# Mutating an antibody Fv against a TnsA endonuclease N-terminal domain-containing protein

The target was a TnsA endonuclease N-terminal domain-containing protein from Gammaproteobacteria.

Target sequence: MSGTFKGLTQAQIDRRLKDGRGQGQGSDYKPFIYTRDVSSLGRSHRLPGSKTRRLHHLLSDLELAIFLTLDRSPHVTDIREQFPMRVEDTVRIAEELGLPHGCYKGTPQVLTSDFLVDFEDPQRPSIAIQAKYSTDLQKPEVNER

Starting Fv: VH: QVQLVQSGAEVKKPGASVKVSCKASGYTSTISLVSWVRQAPGQGLEWMGVILSDLFTEYAQKLQGRVTMTTDTSTSTAYMELRSLRSDDTAVYYCARIPSLSDIVWGQGTTVTVSS VL: DIQMTQSPSSLSASVGDRVTITCRASEDIYSILSWYQQKPGKAPKLLIYAADNLKTGVPSRFSGSGSGTDFTLTISSLQPEDFATYYCQQLWGFGTFGQGTKLEIK

All structures here were computed rather than measured, so every effect on binding is a prediction.

Step 1. Heavy I31->V, in CDR-H1 (numbering is sequential along each chain), scored level with the starting design. The mutation trimmed one carbon from a branched side chain. Neither design had a reliable placement on the target, so contacts could not be compared, and the start remained the current lead.

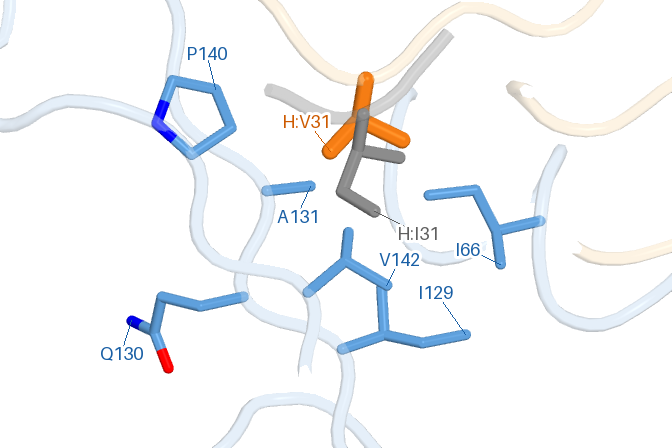
Heavy I31->V, with the old side chain in gray, the new one in orange, and target residues including I66, I129 and P140 in blue. Each close-up shows one of several predicted models, with close polar atoms joined by dashes; the text counts only contacts that most of the models share.

Step 2. Heavy I98->V, in CDR-H3, made no appreciable predicted difference. The same small trim in another loop left the binding mode unresolved, and isoleucine stayed.

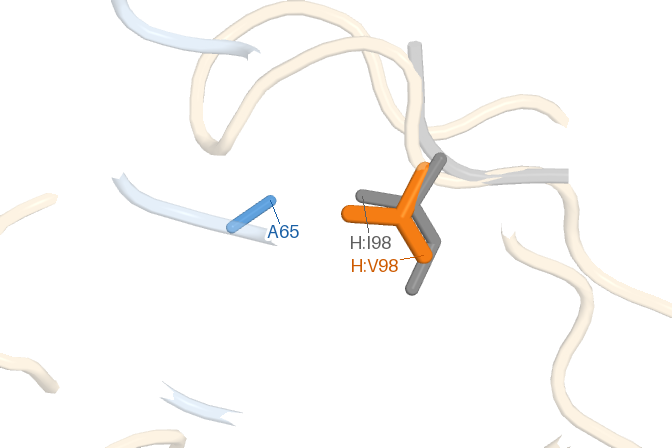
Heavy I98->V, shown with target A65.

Step 3. For heavy L52->W, in CDR-H2, the predicted effect was negative. A large indole replaced a compact aliphatic group, but with both placements uncertain, no contact could explain the decline. Leucine was kept.

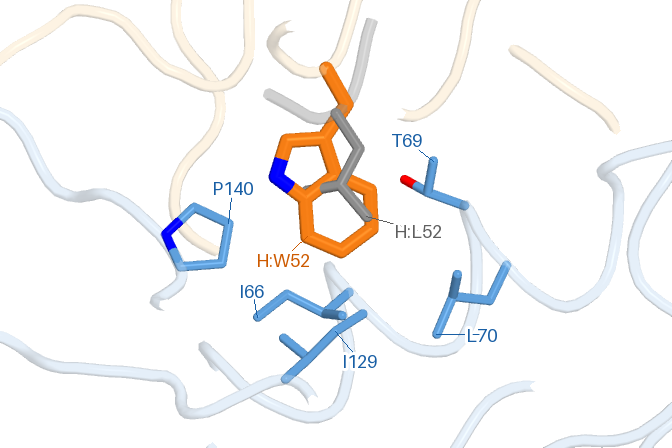
Heavy L52->W, with target I66, T69, L70, I129 and P140.

Step 4. Heavy F56->T, also in CDR-H2, scored below the current lead and was dropped. Threonine offered much less nonpolar surface than the phenyl ring, which may have mattered, although neither model gave trustworthy contacts.

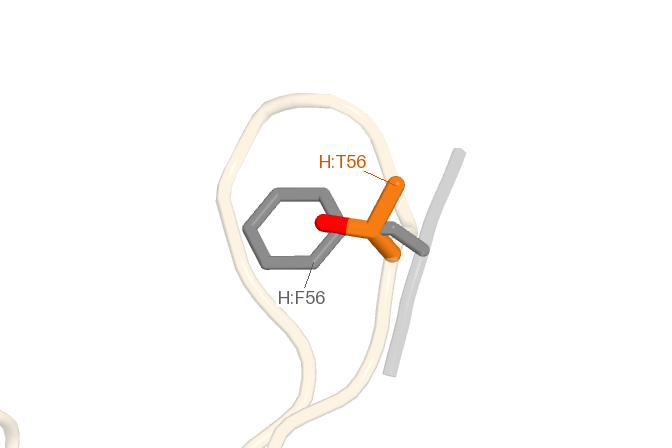
Heavy F56->T, with the old binder laid onto the new pose and no target residue near enough to draw.

Step 5. Heavy E58->W, in CDR-H2, had a negative predicted effect. Exchanging a carboxylate for a bulky aromatic group did not settle the Fv on the target, and the cause of the loss was unclear. Glutamate stayed.

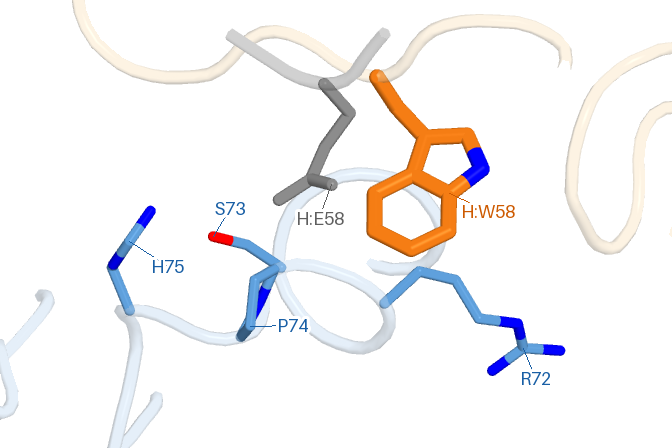
Heavy E58->W, with target R72, S73, P74 and H75.

Step 6. Heavy L52->Y scored below the current lead, which was still the starting design. Again there were no dependable contacts, but a second setback from an aromatic residue suggested that this position disfavored rings.

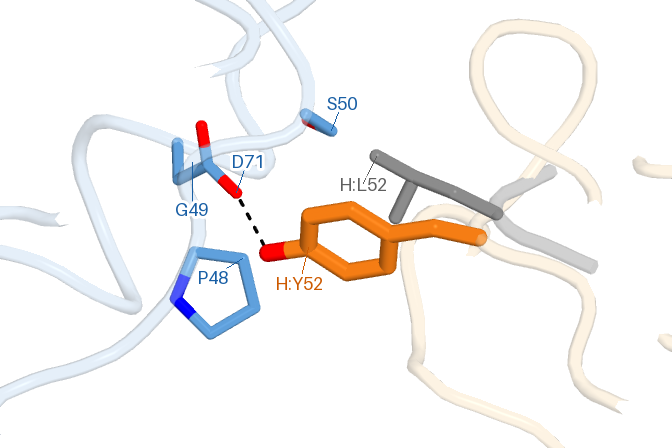
Heavy L52->Y, with the old binder laid onto the new pose near target P48, G49, S50 and D71.

Step 7. Light L91->M, in CDR-L3, scored above the start and became the current lead. The Fv now took a well-defined position on the target's helix around L68 and the loop following it. Light M91 itself only grazed target L68, so direct contact explained little. One possibility was that the flexible, unbranched methionine let its loop neighbors fit against the helix.

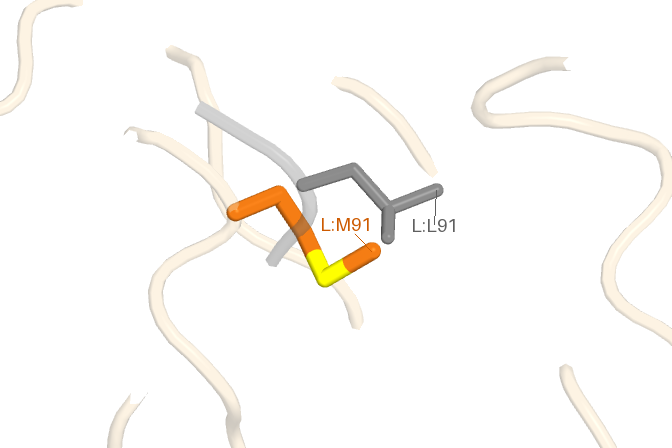
Light L91->M, with no target residue close enough to be drawn.

Step 8. Light G93->P, in CDR-L3, scored far below the current lead. Glycine had made a hydrogen bond from its backbone to that of target L68, whereas the variant had no reliable placement. Proline lacks an amide hydrogen and restricts the backbone, and either property could have disrupted this close approach.

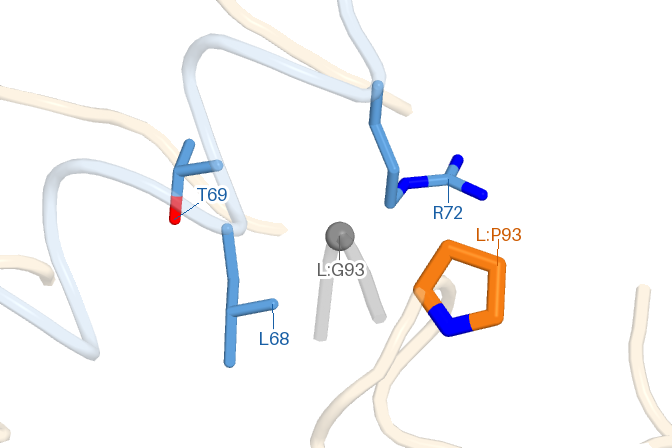
Light G93->P, with target L68, T69 and R72.

Step 9. The predicted effect of light G93->D was strongly negative. The defined binding mode, with its backbone bond to target L68, disappeared again. Since aspartate retains an amide hydrogen, the likelier common explanation was a need for glycine's small size or unusual backbone angles. Glycine was kept.

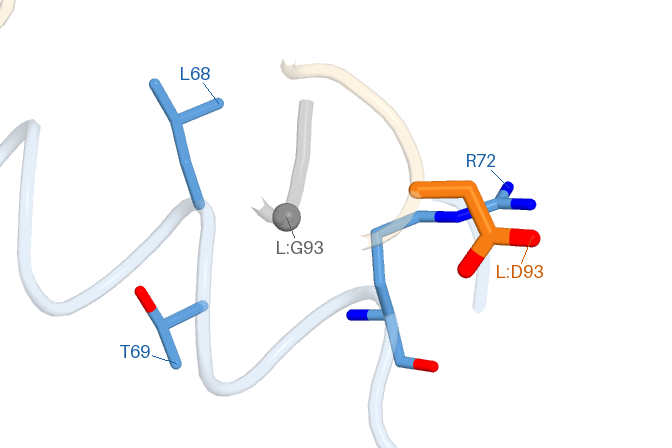
Light G93->D, with the variant laid onto the earlier design's pose beside target L68, T69 and R72.

Step 10. Heavy F56->P fell far below the current lead and was discarded. The phenyl ring had rested against target T69, L70 and S73, where the helix gives way to a loop. With proline the placement became uncertain, plausibly because that packing was removed and CDR-H2 was constrained.

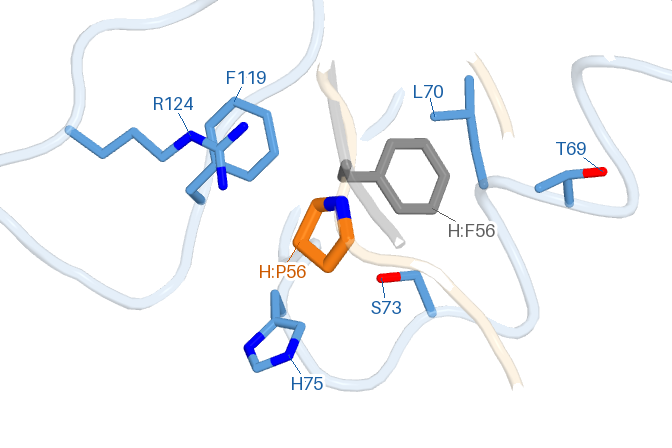
Heavy F56->P, with target residues including T69, L70, S73 and F119.

Step 11. Heavy F56->L was about neutral in its predicted effect. Leucine held on to target L70 and S73, gave up T69, and reached H75 and V76. Elsewhere, heavy Y27 gained packing with target T135 and heavy L52 with target L70, while light I2 lost target R72 and light I32 lost target L68. These shifts may have offset one another. Set beside threonine and proline, leucine suggested that the position needed a sizable hydrophobic group, though not necessarily an aromatic one. The current lead kept phenylalanine.

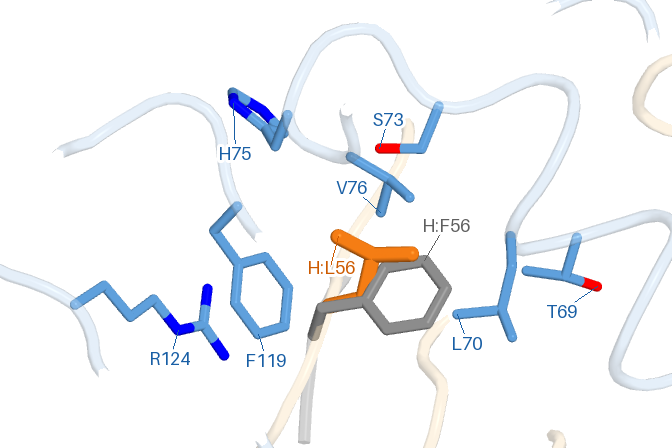
Heavy F56->L, with target residues including T69, L70, S73, H75 and V76.

Step 12. Heavy L52->F had a strongly negative predicted effect. Leucine had lain against target I66, but the variant could not be placed with confidence and was dropped. Tryptophan, tyrosine and phenylalanine had now all fared worse than leucine, suggesting that a broad, rigid ring fitted poorly against this face of the helix.

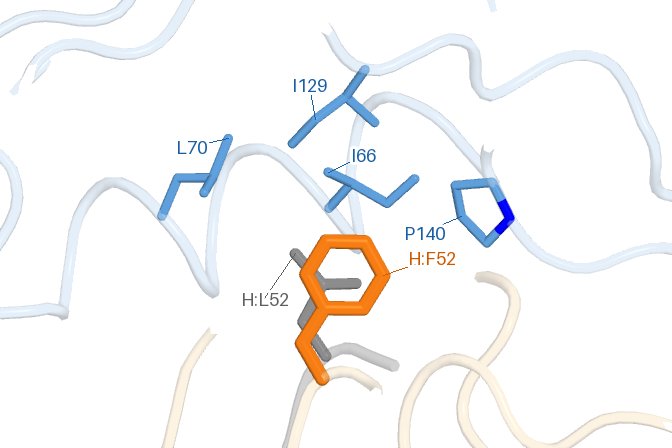
Heavy L52->F, with target I66, L70, I129 and P140.

Step 13. Heavy L55->V, in CDR-H2, scored on a par with the current lead and was not adopted. Both residues touched target I127 and hydrogen-bonded through their backbone to target R124. That bond did not involve the binder's side chain, and the shorter valine apparently supplied enough nonpolar contact.

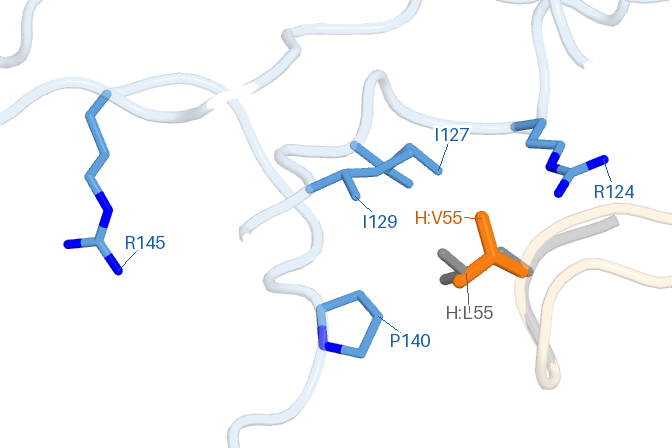
Heavy L55->V, with target residues including R124, I127 and I129.

Step 14. For light S31->Q, in CDR-L1, the predicted effect was positive. Neither serine nor the longer glutamine made a persistent contact with the target, so the contacts did not explain the gain. The mutation joined light M91 in the current lead.

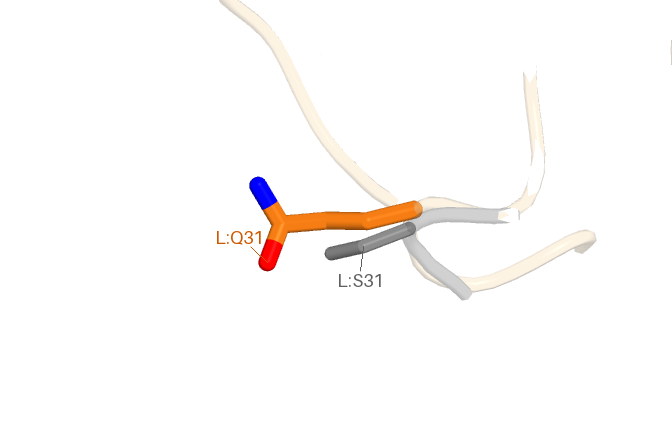
Light S31->Q, with no target residue within drawing range.

Step 15. Light W92->P, in CDR-L3, scored below the current lead. Tryptophan had packed against target L47, L68, D71 and R72 and hydrogen-bonded to D71, a role suited to a broad ring bearing an NH group. Proline made no lasting contact. The salt bridge from light E27 to target R72 also went, as did the packing of light I2 with target R72 and heavy V50 with target T69. In return, heavy L101 and light M91 packed against target L68, and the light I29 backbone hydrogen-bonded to target R72. These gains apparently fell short, and tryptophan stayed.

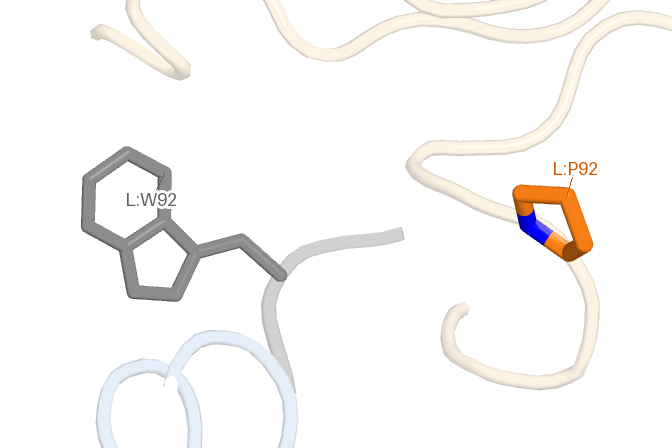
Light W92->P, with the old binder laid onto the new pose and no target residue close enough to show.

Step 16. Heavy L33->P, in CDR-H1, scored above the current lead and was carried forward. Leucine had touched target A65 and T69, whereas proline touched A65 and I66. Heavy L52 gained target T69 and L70, and heavy L55 picked up the contact with target I127 also seen in step 13. Heavy T30 lost its hydrogen bond to the backbone of target K132, and heavy F56 lost target T69. The compact ring may have left room for CDR-H2 to settle against the helix.

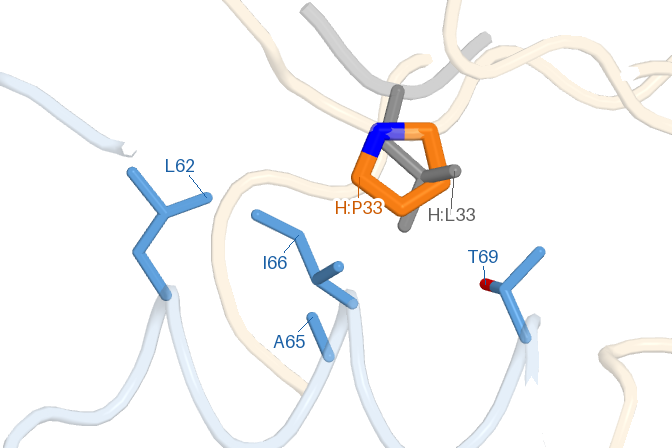
Heavy L33->P, with target L62, A65, I66 and T69.

The best design overall combined light L91->M, light S31->Q and heavy L33->P. It scored far above the start, and its interface was predicted with confidence.

Final Fv: VH: QVQLVQSGAEVKKPGASVKVSCKASGYTSTISPVSWVRQAPGQGLEWMGVILSDLFTEYAQKLQGRVTMTTDTSTSTAYMELRSLRSDDTAVYYCARIPSLSDIVWGQGTTVTVSS VL: DIQMTQSPSSLSASVGDRVTITCRASEDIYQILSWYQQKPGKAPKLLIYAADNLKTGVPSRFSGSGSGTDFTLTISSLQPEDFATYYCQQMWGFGTFGQGTKLEIK

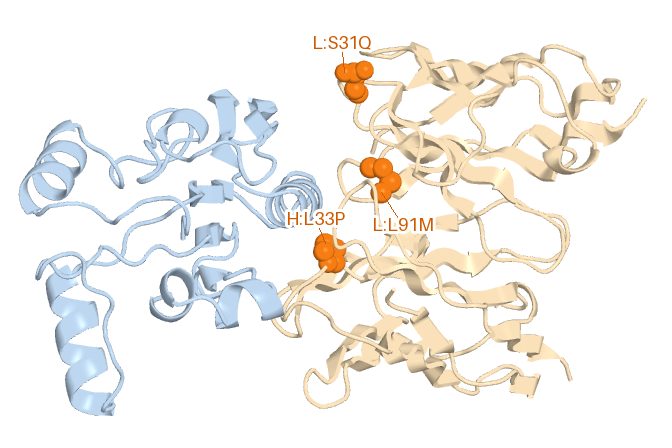
The whole final complex, with the target in pale blue, the binder in pale orange, and the side chains that differ from the start as orange spheres.

The predictions favored a binder that covered the target's largely nonpolar helix from D61 to D71 and made polar bonds around it. On the heavy chain, this meant compact proline at 33 against target A65 and I66, leucine at 52 against target I66, T69 and L70, and a sizable hydrophobic residue at 56, where phenylalanine met target L70, S73, V76 and F119. Heavy position 55 accepted leucine or valine, its backbone bonding to target R124, and heavy E58 supplied a hydrogen bond to target S73. Heavy V50, S100 and L101 touched target T69, D61 and L68, respectively, but were never varied.

On the light chain, the predictions favored tryptophan at 92 for broad packing and a hydrogen bond to target D71, and glycine at 93 for a backbone bond to target L68. Light M91 and Q31 were preferred despite little or no direct contact. Among the unvaried residues, light E27 formed a salt bridge with target R72, while light I2, Y30 and I32 lay against target R72, P48 and L68, respectively.

The predictions disfavored aromatic rings at heavy 52, threonine or proline at heavy 56, tryptophan at heavy 58, proline at light 92, and proline or aspartate at light 93. Proline's value depended on its site: it helped at heavy 33, where it still packed against the helix, and hurt where it replaced an aromatic contact or a backbone-bonded glycine.